Shaping a minibinder against bacterial RidA

The target is the bacterial enamine deaminase RidA: MKMKVAFCNGVGIDVSQIQRLVWISGQIAFDEKENFIGKGDIRTQTNQVLKNIKGVLEQLGGTMDNIVQVTVFVKEMGGLKDIHDVRLKYFKEPYPTSTLVEVKGFVHPDALIEINAMAAL

The starting design is an 89-residue minibinder: HPKTKAEKAAEAELRKRAAKLVKYLDSKKLSDKEIEKEVLPLLKKAVELGIEDIRIRVILAKVFRDSPNQSLVVKIAQKYLIERRAAAQ

Predicted starting complex, target first:
Amino acid sequence: MKMKVAFCNGVGIDVSQIQRLVWISGQIAFDEKENFIGKGDIRTQTNQVLKNIKGVLEQLGGTMDNIVQVTVFVKEMGGLKDIHDVRLKYFKEPYPTSTLVEVKGFVHPDALIEINAMAAL
Amino acid sequence: HPKTKAEKAAEAELRKRAAKLVKYLDSKKLSDKEIEKEVLPLLKKAVELGIEDIRIRVILAKVFRDSPNQSLVVKIAQKYLIERRAAAQ
Repeated sequence: MKMKVAFCNGVGIDVSQIQRLVWISGQIAFDEKENFIGKGDIRTQTNQVLKNIKGVLEQLGGTMDNIVQVTVFVKEMGGLKDIHDVRLKYFKEPYPTSTLVEVKGFVHPDALIEINAMAAL
Repeated sequence: HPKTKAEKAAEAELRKRAAKLVKYLDSKKLSDKEIEKEVLPLLKKAVELGIEDIRIRVILAKVFRDSPNQSLVVKIAQKYLIERRAAAQ
């Protein structure tokens, strides 16, 4: 049984249906009070990161449905299932394009995941 | 740039109306078409109040942030505002 995925190979959008293009800086698992959330817990960190992205979109007039592309940076490849399970809570078809790569580390030493995104509103 | 007193009042009125709507929509099991019918009067009021299109979408996205209907409501708003702008040109 292959795992349900929350991405697709490509996204095309008719420019006439776009009012605003949005780039979202890489998010790590800080909450709104700037506390780091979910030390040692990739599932909790992924949820906080996606919650942060959702909040940025809301401030700019969009929702998670507007995301066309994400890049996912992970500390280790061992948590992919947990990351995908959480992503399925935030994304619906049509899914954004996605790149996931392992990196040596992040600005915050406890960060396990960082995600940036592009959206069309 | 800072909003005027009138702009703040108009947005507060939209927020108040939207807050009532989110409670209503979340208390029901409505189809997408039924939700659209409930949302359209709110959008017409927002335009009547003179609220900028982007601000209408921001307000709705934030008011509905914990609602299962957030994405649909914001999509309805976007469609309405785009179509209204196109018709006015």

The binder's third helix lies against target residues Glu58 to Gly61 and reaches Gln19, Arg20 and Leu121 on nearby strands. The following loop and fourth helix meet the target's Lys54, Glu58, Thr63 and Gln19. All structures and outcomes here are predictions, with no affinity measurements behind them. Each round mutates the template, the best binder so far.

What happens with A61Q/Q70T, given that Ala61 rests on target Glu58 and Gln70 hydrogen-bonds to target Lys54 and Glu58? Computed binding drops sharply. No reliable pose emerges; glutamine may crowd position 61, or threonine may miss Gln70's partners.

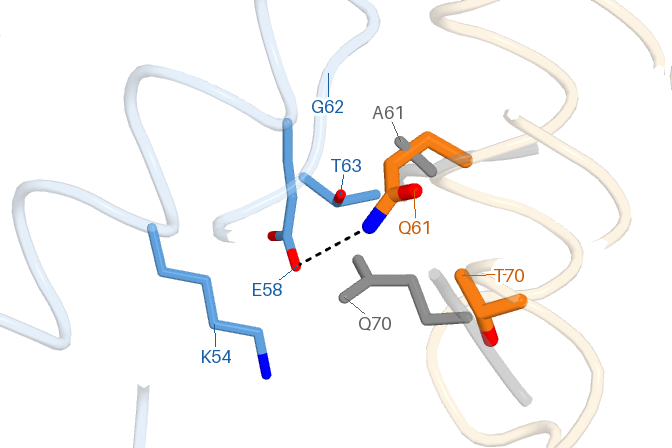
A61Q/Q70T near target Lys54, Glu58 and Thr63, with old side chains gray, new ones orange and target residues blue. Only one of the repeated predictions is pictured each time, with dashes for its possible hydrogen bonds; the text counts only contacts that most of the models share.

How does R57H/K62R fare, when Arg57 bonds to target Gln19 and lies against Gly61 and Leu121, and Lys62 bonds to target Gln59? The modelled interface deteriorates badly. The binder's placement becomes uncertain, perhaps because histidine lacks arginine's reach.

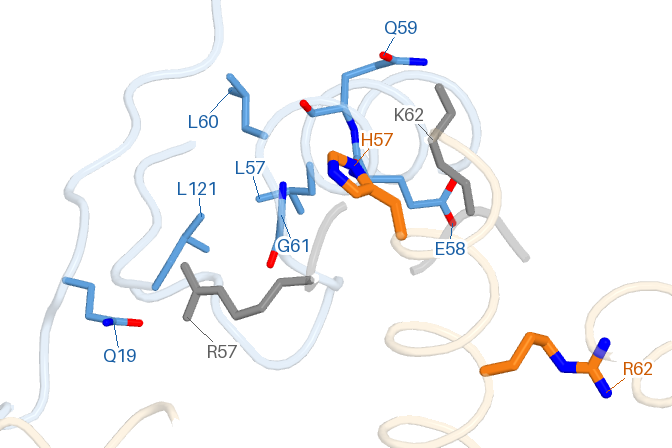
R57H/K62R overlaid on the template's pose, near target Gln19, Gln59 and Leu121.

What about A61Y/R65N/R85L, where Ala61 touches target Glu58, Arg65 forms a salt bridge with it, and Arg85 grazes target Gln19? It is predicted to weaken binding greatly. With no dependable pose, crowding and a lost charge pair are only plausible causes.

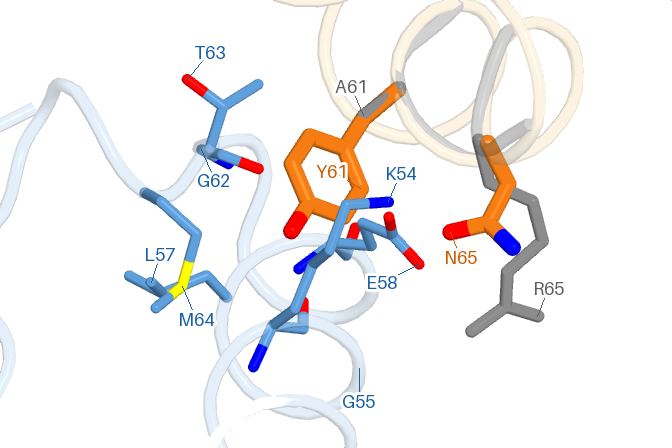
A61Y/R65N overlaid on the template's pose, near target Lys54 and Glu58.

Asp53 and Arg85 skim target Gln19, while Arg57 bonds to it, so what does D53E/R57I/R85Y do? Computed binding goes down. The pose is unresolved, but isoleucine's side chain cannot donate arginine's hydrogen bond, which may contribute.

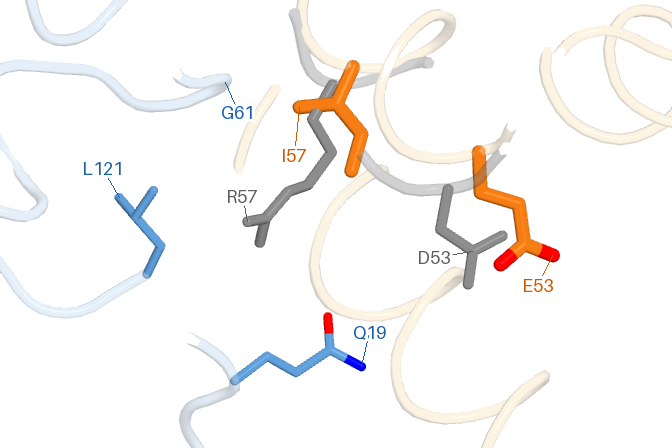
D53E/R57I beside target Gln19, Gly61 and Leu121.

What follows from A61R/Q70Y, at two positions touching target Glu58? The pair is predicted to be very damaging. No clear arrangement appears; arginine could in principle pair with glutamate, but these side chains may be too bulky.

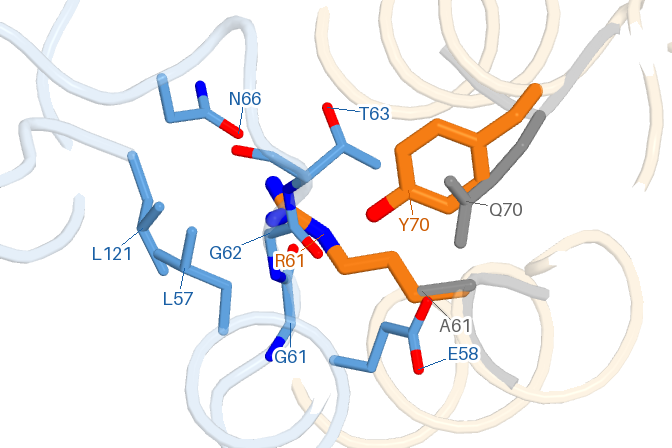
A61R/Q70Y overlaid on the template's pose, near target Glu58 and Thr63.

And D53G/V74M, where Asp53 brushes target Gln19 and Val74 sits on target Thr63? The modelled interface improves, and this becomes the template. Met74 stays on Thr63, where its longer, flexible side chain may fit better. Binder Ile54 gains contact with target Gln19, Lys75 meets target Asp65, and Arg85 bonds to the backbone of target Ser16, though Arg65 loses its packing against target Glu58. Neither mutation can claim the gain alone.

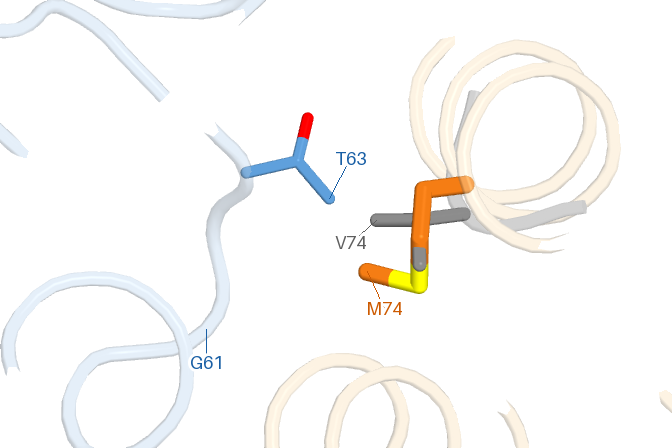
V74M beside target Gly61 and Thr63.

How does A61M/Q70R do, with Ala61 against target Glu58 and Gln70 bonded to it? Computed binding falls steeply. The binder cannot be placed reliably, and excess bulk is again a reasonable suspect.

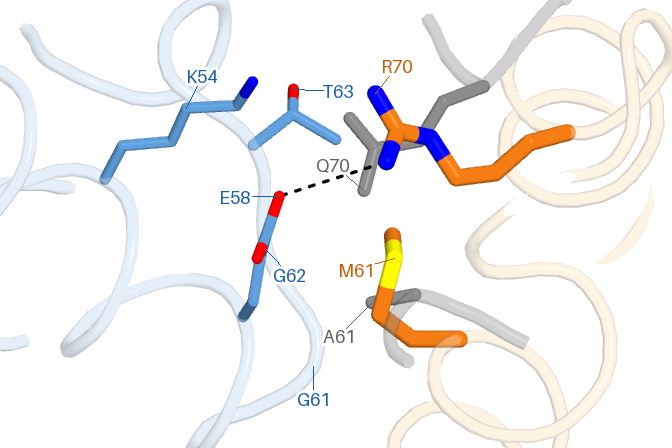
A61M/Q70R beside target Lys54, Glu58 and Thr63.

What if R57L/I82D replaces Arg57, bonded to target Gln19 and the Gly61 backbone, and Ile82, nestled against target Gln17 and Gln19? Predicted binding is much weaker. No trustworthy pose results. Putting a hydrocarbon where hydrogen bonds were, and a charge where packing was, probably suits neither spot.

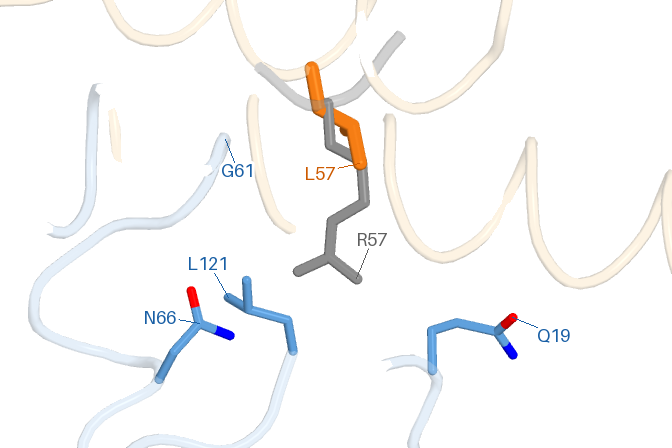
R57L beside target Gln19, Gly61 and Leu121.

Gly53 grazes target Gln19, Ile82 leans on target Gln17 and Gln19, and Arg85 bonds to the target backbone at Ser16 and Ile18. Where does G53H/I82H/R85T lead? The modelled interface deteriorates markedly. His53 finds no lasting partner, His82 keeps only Gln17, and Thr85 loses the backbone bonds. Binder Ile54 also leaves Gln19, suggesting that this whole edge loosens.

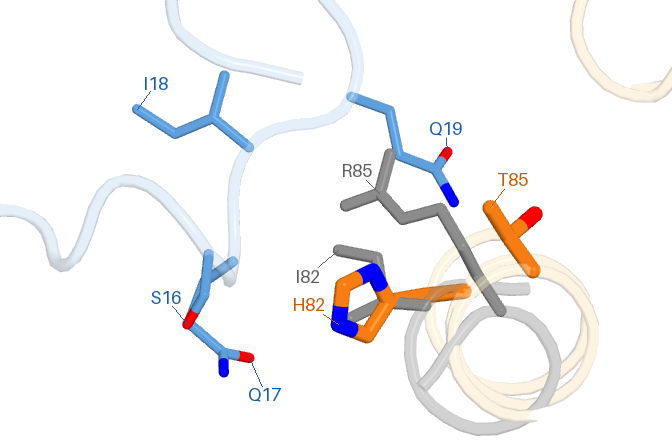
I82H/R85T beside target Ser16 to Gln19.

What of L40T/Q78K, when Leu40 in the second helix has no regular target contact and Gln78 in the fourth bonds to target Asn66? It is predicted to strengthen binding, and both mutations carry forward. Thr40 stays unengaged, while Lys78 bonds to the backbone of target Gln17 and lies against target Leu121. Lysine's long hydrocarbon stem and donor tip plausibly explain the gain.

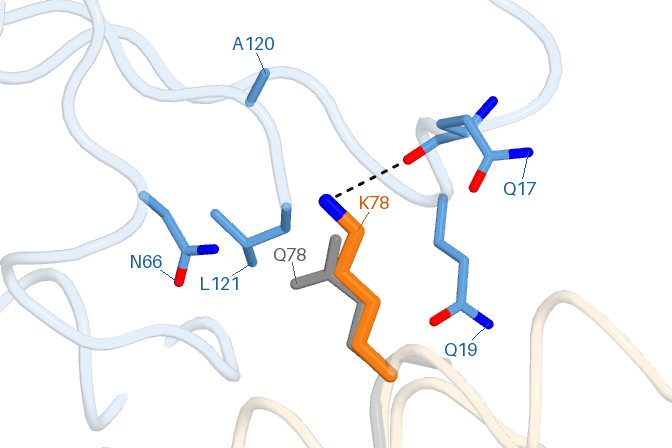
Q78K beside target Gln17, Asn66 and Leu121.

Ile54 covers target Gln19 and Arg20, Gln70 bonds to target Lys54 and Glu58, and Leu81 hardly reaches target Gln19. What does I54L/Q70R/L81A bring? Computed binding goes far down. The pose is uncertain; arginine may be unwelcome beside target Lys54, though the other mutations could share the blame.

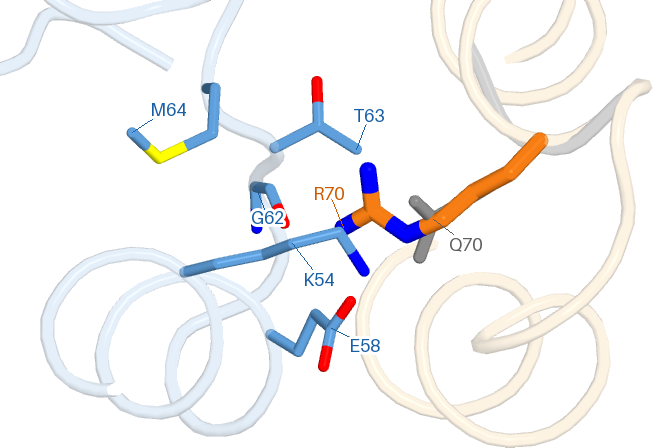
Q70R overlaid on the template's pose, near target Lys54, Glu58 and Thr63.

How about K62Y/K78Q, with Lys62 resting on target Gln59 and Lys78 spanning target Gln17 and Leu121? This is predicted to be highly damaging. Tyr62 holds no stable contact, Gln78 only skims target Gln17 and Asn66, and binder Arg65 loses its salt bridge. That supports a role for Lys78 without isolating it.

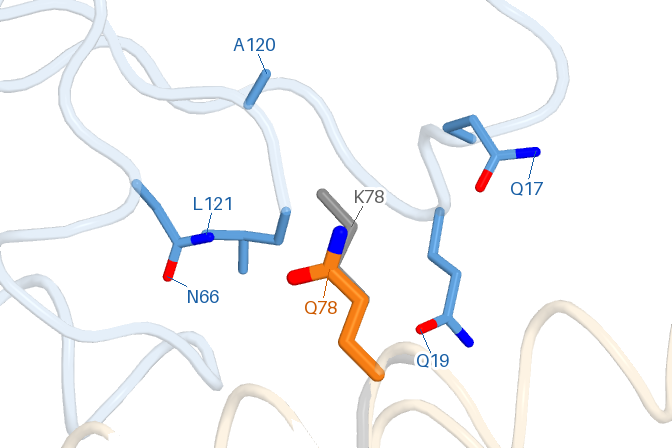
K78Q beside target Gln17, Asn66 and Leu121.

What comes of K8E/G53D/K62I, when Lys8 in the first helix has no regular partner, Gly53 brushes target Gln19 and Lys62 touches target Gln59? Computed binding goes up, and all three enter the template. The restored Asp53 now hydrogen-bonds to Gln19, and Ile62 settles against target Glu58. These contacts may outweigh the loss of binder Arg85's bonds to the target backbone. Glu8 remains unengaged.

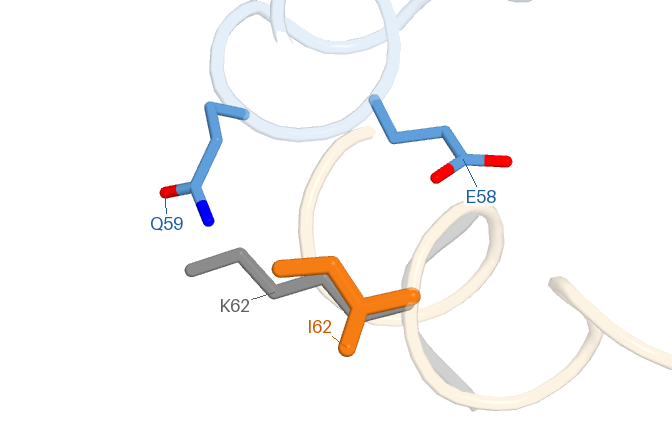
K62I beside target Glu58 and Gln59.

Does A61V/R85K matter, given Ala61 against target Glu58 and Arg85 just reaching target Gln19? The modelled interface deteriorates severely. Val61 adds contact with target Gly61, but Lys85 disengages, Asp53 loses its bond, and binder Val58 and Ile62 leave target Gln59 and Glu58, respectively. Even valine may be large enough to wedge the helix away.

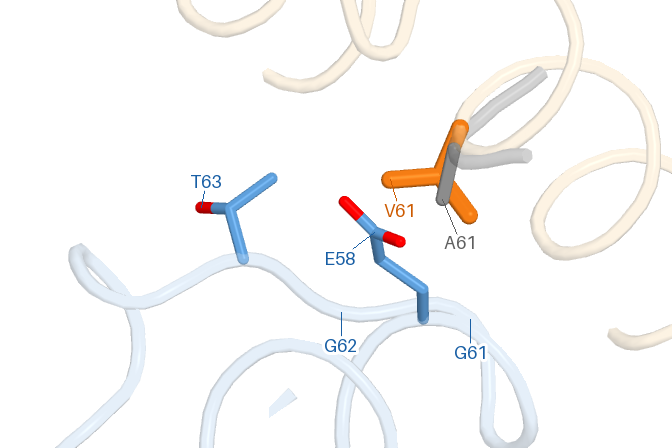
A61V beside target Glu58 and Gly61.

Asp53 bonds to target Gln19, Ser71 bonds to target Asp65 and Lys92, and Ile82 covers target Gln17 and Gln19. What does D53Y/S71N/I82S change? It is predicted to weaken binding substantially. Tyr53 has no steady partner, Asn71 bonds to target Thr63 and Asp65, and Ser82 bonds to Gln19. The new hydrogen bonds apparently cannot repay the lost bonds and packing.

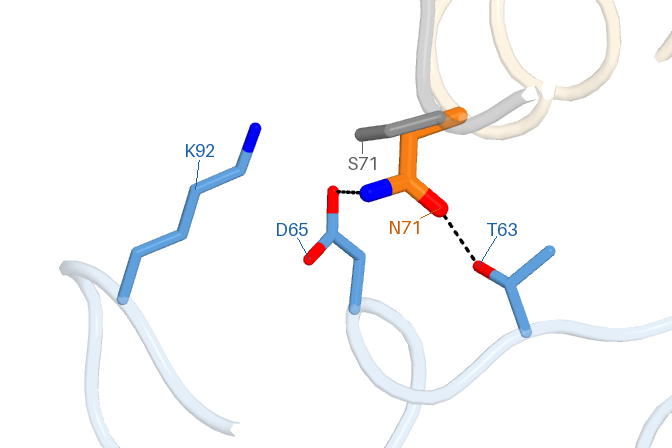
S71N beside target Thr63, Asp65 and Lys92.

What if the same hydrogen-bonding serine and packing isoleucine undergo S71F/I82K? Computed binding plunges. No convincing pose remains; phenylalanine cannot supply serine's hydroxyl, and a charge may sit poorly at position 82.

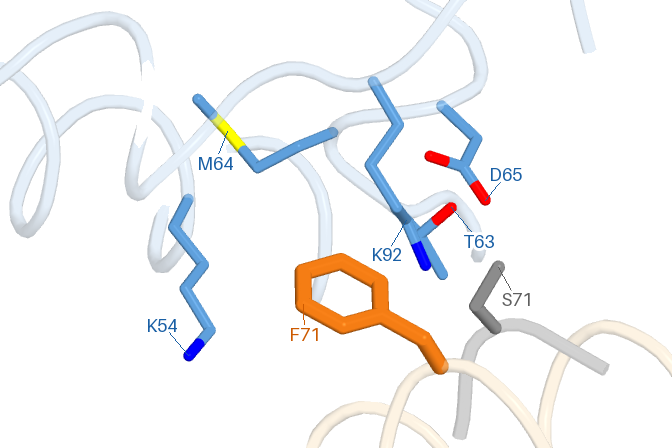
S71F beside target Thr63, Asp65 and Lys92.

How does D53L/R57K/R65E turn out, with Asp53 and Arg57 bonded to target Gln19 and Arg65 paired with target Glu58? The set is predicted to be strongly damaging. Leu53 disengages. Lys57 keeps the Gln19 bond but loses the bond to the target's Gly61 backbone and the contact with its Leu121. Glu65 still bonds through its backbone to target Lys54, but probably repels Glu58.

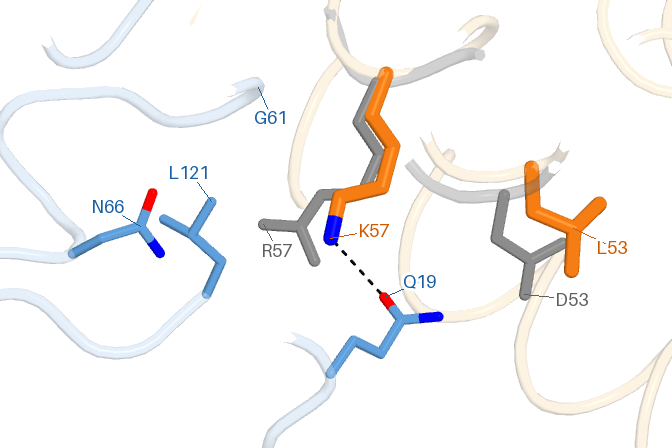
D53L/R57K beside target Gln19, Gly61 and Leu121.

The best design, predicted to bind far better than the start and with a confidently modelled interface, carries K8E/L40T/K62I/V74M/Q78K: HPKTKAEEAAEAELRKRAAKLVKYLDSKKLSDKEIEKEVTPLLKKAVELGIEDIRIRVILAIVFRDSPNQSLVMKIAKKYLIERRAAAQ

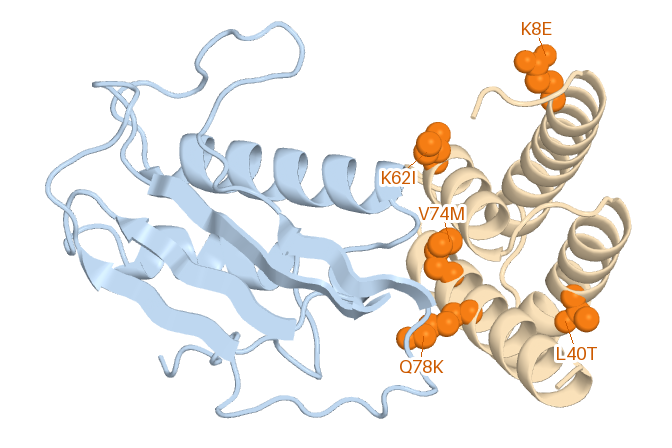
The final complex, with the target pale blue, the binder pale orange and side chains changed from the start as orange spheres.

So what does RidA want from a binder? Since mutations always come in groups, each preference is an inference. On the binder's third helix, the predictions favor Arg57 reaching target Gln19, Gly61 and Leu121, aliphatic packing from Ile54, Val58 and Ile62, and a small Ala61. Asp53 can bond to target Gln19, though glycine also appears in an improved design. Target Glu58 is best met by a positive Arg65 and a neutral, hydrogen-bonding Gln70.

Further along the fourth helix, they favor a small polar Ser71 by target Asp65 and Lys92, Met74 on target Thr63, a long Lys78 between target Gln17 and Leu121, and a nonpolar Ile82 against target Gln17 and Gln19. They disfavor enlarging binder position 61, replacing Arg57 or Gln70, placing negative charge beside target Glu58, and trading Ile82 for a polar or charged side chain.